Nanobody replacements against a peptidase C39-like domain

A tyrosine sits on a strand of the target, just before a loop aspartate and near a patch of hydrophobic side chains. The target is a peptidase C39-like domain-containing protein from Hyphomicrobiales, and the binder is a nanobody. Nothing here has been made or tested; all structures and binding effects are computed.

Target sequence: MKVEFQGGLDGLCGMYALVNAFMLFGHTDGEKVLREACRALSQSRWPEVLTEGTTFGDMQRMAKRCKEKLHTKNMEIRYPFKKNVPGTNKQYWERFDEIFSDEDAVCAIIGIWEPAAHWIIAVHYDGHMLFVDSTAGRPVSRKRRSSLYAGKRKARPTQWLIDPQELIVFYQV

Starting binder: QVQLVESGGGLVQVGGSLRLSCVVSGSKYDAFFVGWYRQAPGKRREMVADIMQIFGPIYAGSVKGRFTISRDNAKKTSYLQMNNVKPEDTGVYYCRLTGRGTYWGQGTQVTVSS

Structure prediction before any mutation:
Amino acid sequence: MKVEFQGGLDGLCGMYALVNAFMLFGHTDGEKVLREACRALSQSRWPEVLTEGTTFGDMQRMAKRCKEKLHTKNMEIRYPFKKNVPGTNKQYWERFDEIFSDEDAVCAIIGIWEPAAHWIIAVHYDGHMLFVDSTAGRPVSRKRRSSLYAGKRKARPTQWLIDPQELIVFYQV
Amino acid sequence: QVQLVESGGGLVQVGGSLRLSCVVSGSKYDAFFVGWYRQAPGKRREMVADIMQIFGPIYAGSVKGRFTISRDNAKKTSYLQMNNVKPEDTGVYYCRLTGRGTYWGQGTQVTVSS
């Protein structure tokens, strides 16, 4: 997919992460995925989406619509921490690693709360789990796992604070 | 027991075209990164084209505009279309499937004759 956004009102990082997840499942038209994601949200949501980004609820609605409307039968979407949120950084990563010990777990989208609301994607590449902060059509930047903190204590200035509830896992079936 | 089988290599004249294929078997998963690499005699194996590096194809500078990588997920096949080939394109071409592990094909020889 080749969707480029520039400038200061870029609340679409969650949609880009979702497009990337669907492209990993074989879709070749990222704009089509993006259009279906957009159609999942009511008109009243758009000012907040553009200025503050998508919520976890927005992401769930978009993911469901994209899977259904794009007929992505080889994909199953799970929200493992929606009801049972890990209480510590250690517990979060232990459960994360257990999830990705399943060969069918392909990628995940992770919600970031600090320094700013953001969404990133985690994917296996070349035997490693990569944590990728991306925009459409641009070289991606990587985040080291040590730079991602999912605990209740204040993150160090060099760390991004994960919202531990906001994990979306995409399985191949 | 993932297996990758390349085909389509051979002799091609400078300026000509050749299409390489890589069929993946023994895997039930389509969501992998597929790449093409080549190795000339006495040189290291180098990336030629990679697909699914998140945002679509990436090419080595020396082949950009001449080679095109693609995939057919239903056939579990990756293709490398090689156009306007040059003598420096001679080498053994390997496909790579990567994700939580990395798998290589056996290689297929491409020889560009002047």

Numbering runs sequentially along each chain, not by an antibody scheme. Each step makes replacements in the binder's parent sequence, the best design so far, and they carry forward only if they improve on it.

Step 1. Problem: Are P57→T and I58→E expected to increase affinity? Solution: Yes, an increase is expected, and both enter the parent sequence. Neither CDR2 position touches the target steadily, before or after. Binder F55 gains packing on target V132, so the benefit may be indirect.

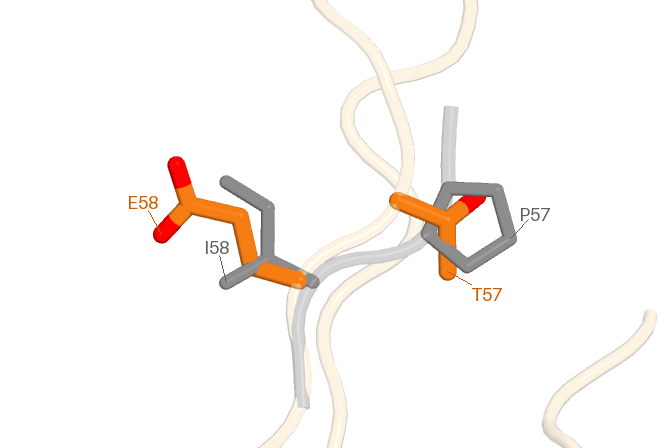
P57→T and I58→E, old binder overlaid on the new pose, with old side chains gray, new ones orange and no target residue (blue in these close-ups) near enough to draw. The close-ups each come from a single predicted structure, whose polar contacts are dashed; the text follows the consensus of the predictions, so the two can differ.

Step 2. Problem: Should G99→Y bind worse than the parent sequence? Solution: Yes, it is predicted to. In CDR3, G99 makes backbone hydrogen bonds with target D126 and G127. Tyrosine packs on target H124 but keeps only the G127 bond, while binder R96 and T98 lose bonds to target Y125 and D126. This close backbone pairing probably suits glycine.

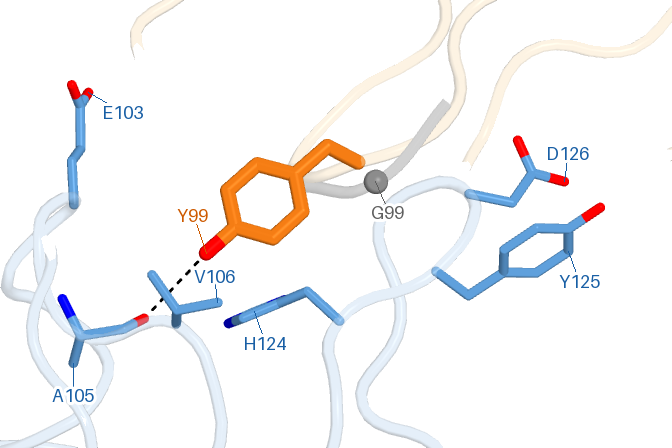
G99→Y beside target H124, Y125 and D126.

Step 3. Problem: Does K28→E reduce predicted affinity? Solution: Yes, sharply. In CDR1, K28 packs on target Q172, whereas the variant cannot be placed reliably. Repulsion from target E103 and D104 is a possible but uncertain cause.

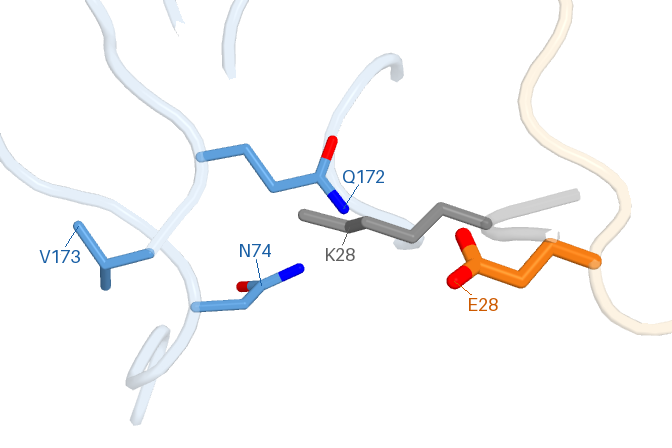
K28→E with target N74, Q172 and V173.

Step 4. Problem: Is F55→Y expected to increase affinity? Solution: No; a decrease is expected. F55, in CDR2, rests on target V132 and V140, but tyrosine leaves them and only grazes target Y16. Its hydroxyl may be unwelcome on those valines.

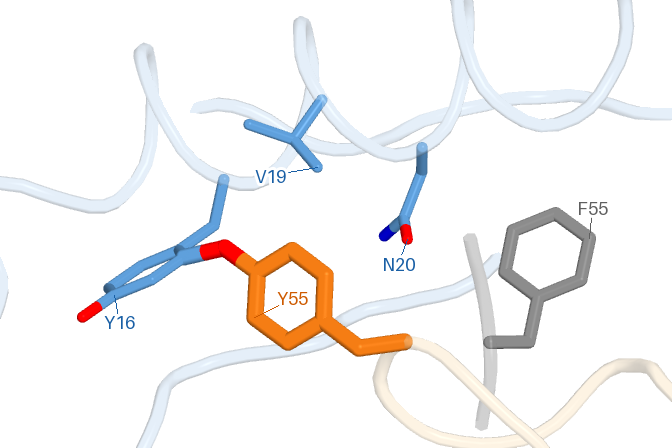
F55→Y near target Y16, V19 and N20, old binder overlaid on the new pose.

Step 5. Problem: Should K28→R with M52→S bind worse? Solution: Yes, the model puts it below the parent sequence. R28 trades packing on target Q172 for a backbone hydrogen bond to it and a salt bridge with target D104. In CDR2, S52 gives up methionine's packing on target Y125, and binder D50 and R96 lose their bonds to that tyrosine. These losses may outweigh the gains, though neither replacement is isolated.

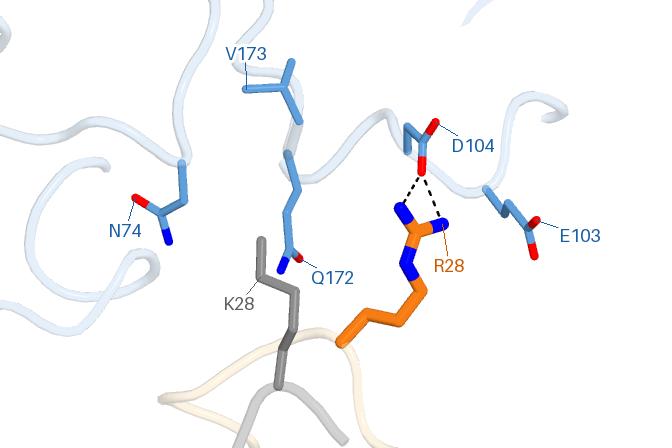
K28→R with target E103, D104 and Q172.

Step 6. Problem: Do T98→I and G99→N reduce predicted affinity? Solution: Yes, greatly, and no dependable pose emerges. T98 normally packs on target Y125 and hydrogen-bonds to the backbone of target D126, alongside G99. Removing the hydroxyl while enlarging the glycine plausibly disrupts this CDR3 fit.

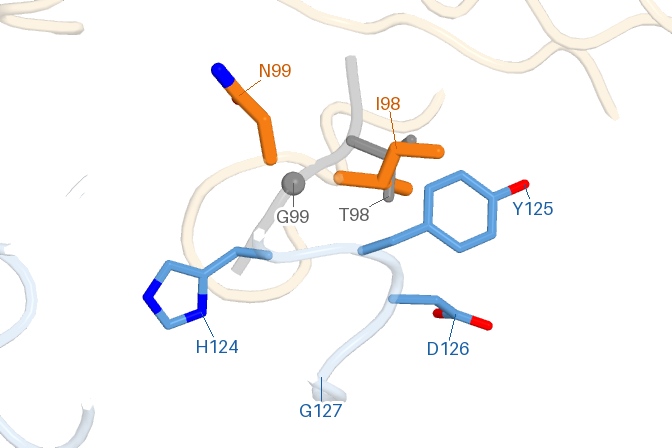
T98→I and G99→N with target H124 through G127.

Step 7. Problem: Are D30→S and F33→L expected to increase affinity? Solution: No; a decrease is expected. In CDR1, D30's packing on target F25 and G26 fades to glancing contact. F33 spans target L24, V123 and Y125, while leucine reaches only L24. The ring's breadth may matter, but either replacement could be responsible.

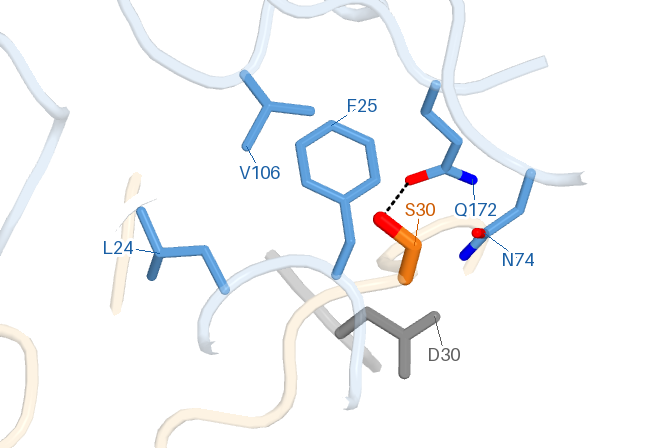
D30→S near target L24, F25 and Q172, old binder overlaid on the new pose.

Step 8. Problem: Should I54→H with T102→K bind worse? Solution: Yes, far worse in the prediction, with no trustworthy placement. I54 in CDR2 packs on target N20 and L24, and T102 in CDR3 hydrogen-bonds to target D126. A more polar ring or a long lysine could spoil these fits; their effects cannot be separated.

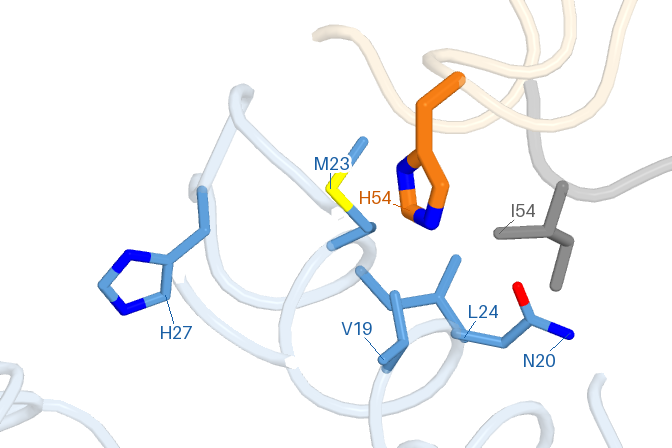
I54→H near target N20, M23 and L24, variant overlaid on the earlier pose.

Step 9. Problem: Does A31→F reduce predicted affinity? Solution: No, affinity seems to increase, and F31 joins the parent sequence. Alanine in CDR1 only brushes target L24, whereas phenylalanine packs on target L24, F25, V106 and Q172. The ring probably covers hydrophobic surface that a methyl group cannot reach.

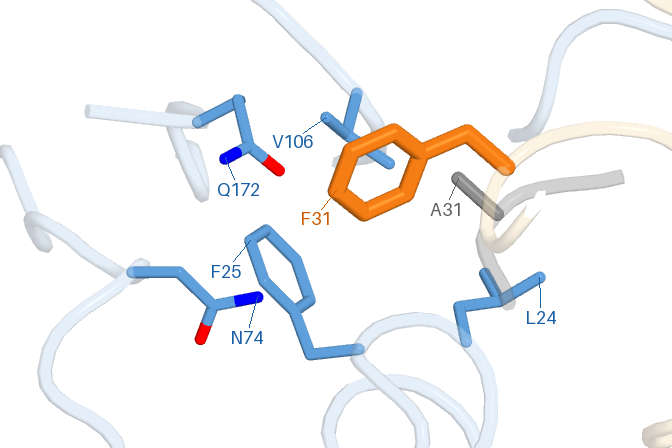
A31→F with target L24, F25, V106 and Q172.

Step 10. Problem: Are F33→H and R96→N expected to increase affinity? Solution: No; a decrease is expected. H33 stays on target Y125 and bonds to the backbone of target H124, but leaves target L24 and V123. N96 loses arginine's hydrogen bond to target Y125, as does binder D50. The new polar contact apparently cannot repay the combined losses.

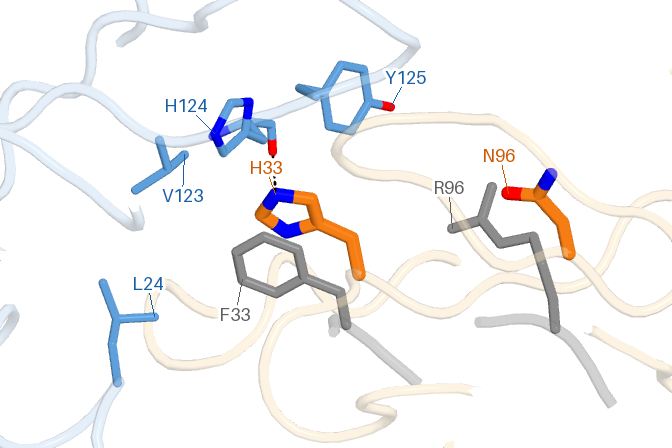
F33→H and R96→N with target L24, V123, H124 and Y125.

Step 11. Problem: Should Q53→E with F55→L bind worse? Solution: Yes, weaker binding is predicted. In CDR2, E53 loses glutamine's faint contact with target M23 and L24. L55 keeps target V132 and V140 and adds R142, but gives up I121 and V123. Either the smaller side chain or a charge beside hydrophobic residues could be costly.

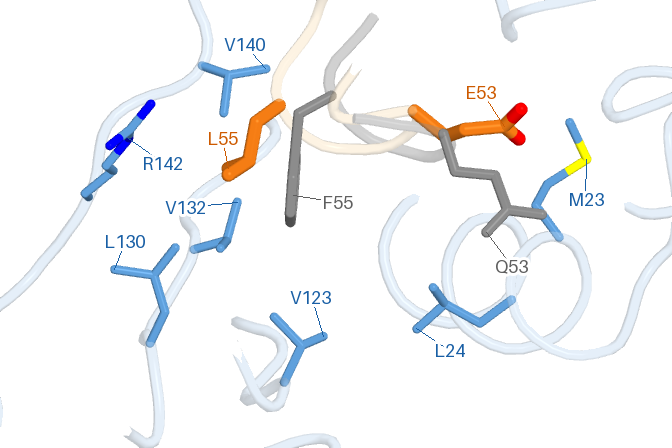
Q53→E and F55→L with target M23, L24, V123, V132 and V140.

Step 12. Problem: Do M52→S and Q53→P reduce predicted affinity? Solution: No, affinity seems to increase, and both join the parent sequence. S52 again loses target Y125, but P53 packs on target M23 and L24, which glutamine only skims. The pose shifts: binder F31 leaves target L24 and F25, binder F32 settles on target L24 and V106, and binder F55 gains target L130. Proline's nonpolar ring plausibly suits this patch, although the credit belongs to the pair.

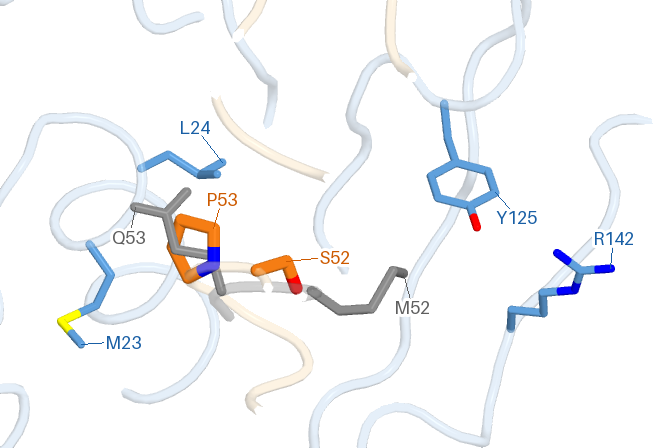
M52→S and Q53→P with target M23, L24 and Y125.

Step 13. Problem: Are D30→P and T98→N expected to increase affinity? Solution: No; a large decrease is expected. P30 packs on target L24, F25 and G26, where aspartate now has no steady contact, but binder P53 loses target L24. N98 packs on target Y125 and D126 without threonine's bond to the D126 backbone. Either replacement could contribute.

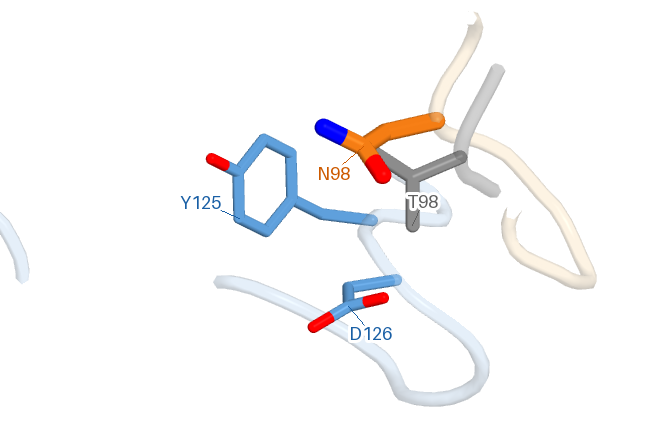
T98→N with target Y125 and D126.

Step 14. Problem: Should T98→N alone bind worse? Solution: Yes, far worse by prediction, so it could account for step 13. Asparagine again packs on target Y125 and D126 without the backbone bond. Threonine's compact, branched shape may fit here in a way asparagine cannot copy.

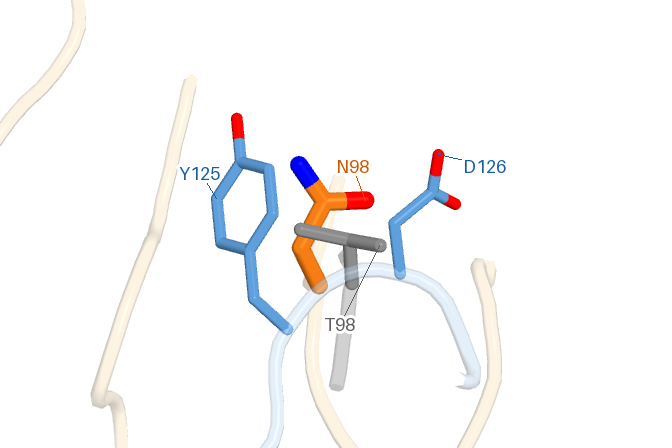
T98→N alone, with target Y125 and D126.

Step 15. Problem: Do F32→K and R100→K reduce predicted affinity? Solution: Yes, steeply. K32 keeps target L24 but loses V106. Binder R100 hydrogen-bonds to target H124 and the backbone of target F100, D102, E103 and A105; lysine merely packs on H124. Charge alone seems a poor substitute for arginine's branched hydrogen-bond donors, though K32 may share the cost.

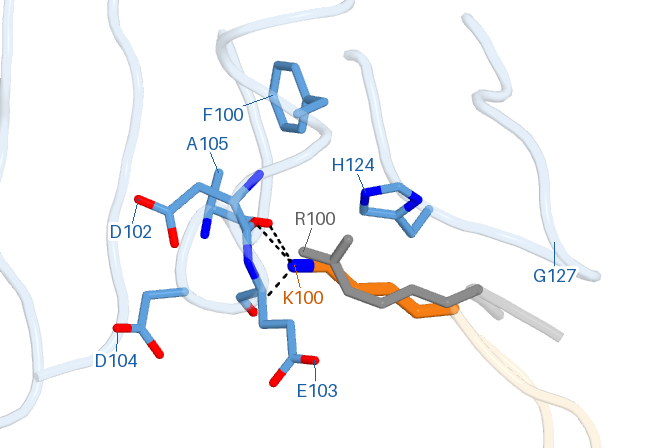
R100→K with target F100, D102, E103, A105 and H124.

Step 16. Problem: Are F55→G and T98→N expected to increase affinity? Solution: No; a large decrease is expected. Glycine abandons target L130 and V132, the pose moves, and binder F32 leaves target L24 and V106. N98 retains the bond to target D126's backbone here, yet neither that nor a new salt bridge from binder D50 to target R142 rescues the design.

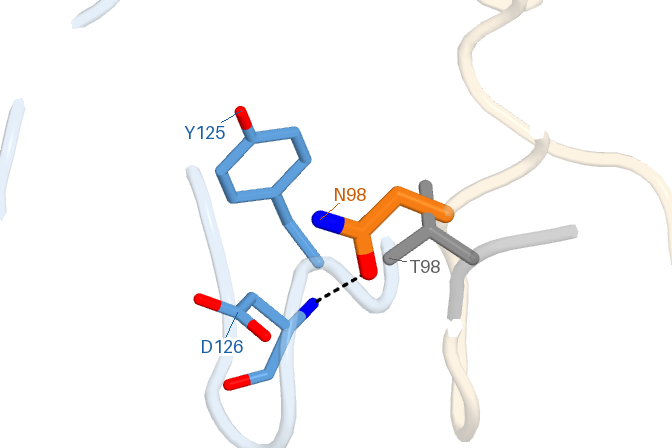
T98→N beside target Y125 and D126.

Step 17. Problem: Should T98→N with G101→S bind worse? Solution: Yes, much weaker binding is predicted. In CDR3, S101 loses glycine's slight touch on target G127, and binder F32 leaves target V106. N98 again keeps the backbone bond to target D126, so losing that bond cannot be the whole explanation for asparagine's cost.

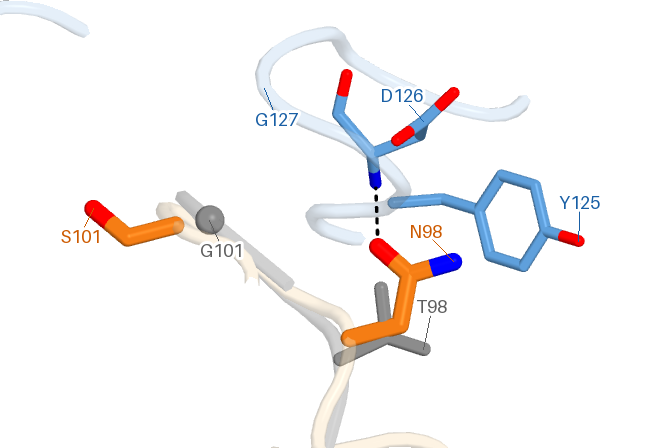
T98→N and G101→S with target Y125, D126 and G127.

Step 18. Problem: Do F32→Y and T98→N reduce predicted affinity? Solution: Yes, heavily. Y32 loses phenylalanine's packing on target L24 and V106 as the pose shifts, while N98 keeps the backbone bond to target D126. Since T98→N is so costly alone, the tyrosine's own effect remains unclear.

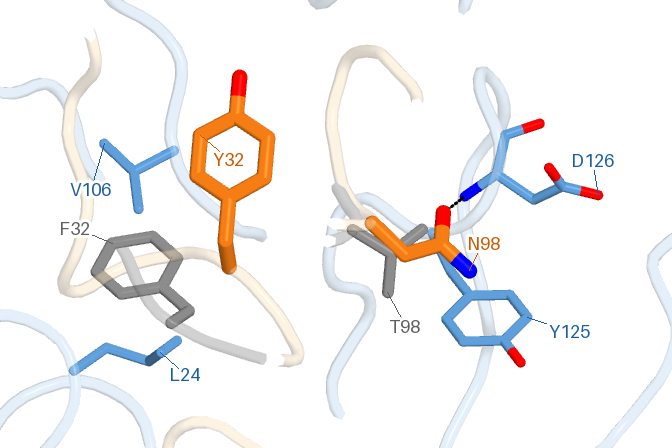
F32→Y and T98→N with target L24, V106, Y125 and D126.

The best design comes from step 12 and carries A31→F, M52→S, Q53→P, P57→T and I58→E. It is predicted to bind far better than the starting binder, with moderate confidence in the modelled interface.

Final binder: QVQLVESGGGLVQVGGSLRLSCVVSGSKYDFFFVGWYRQAPGKRREMVADISPIFGTEYAGSVKGRFTISRDNAKKTSYLQMNNVKPEDTGVYYCRLTGRGTYWGQGTQVTVSS

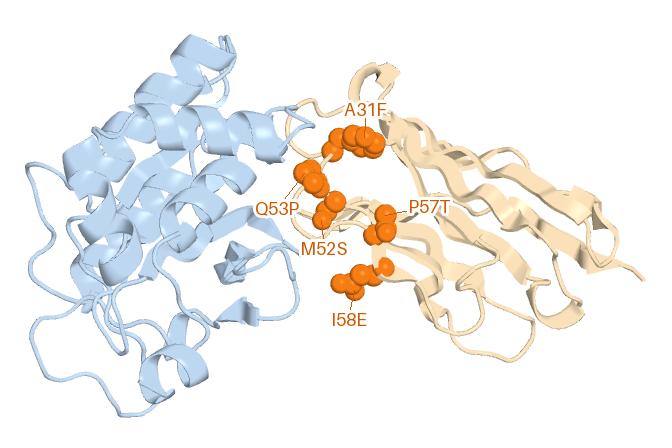
The final complex, target pale blue and binder pale orange, with side chains that differ from the start as orange spheres.

What does this target want? The predictions favor a precise polar fit from CDR3: T98 against target Y125 and D126, G99 pairing with the backbone of target D126 and G127, and R100 reaching into the target loop around E103. Binder R96 and T102 add a salt bridge and a hydrogen bond to target D126.

Beside this, they favor nonpolar packing: binder F32 on target L24 and V106, F33 on target V123 and Y125, P53 and I54 around target L24, and F55 on target L130 and V132. Phenylalanine at binder position 31 helps when introduced, although its contacts change later.

The clearest replacements to avoid, each predicted to hurt alone, are K28→E, T98→N, G99→Y and F55→Y. Smaller or more polar side chains at binder positions 32, 33 and 54, and lysine at 100, also fare poorly, but that evidence comes only from paired replacements.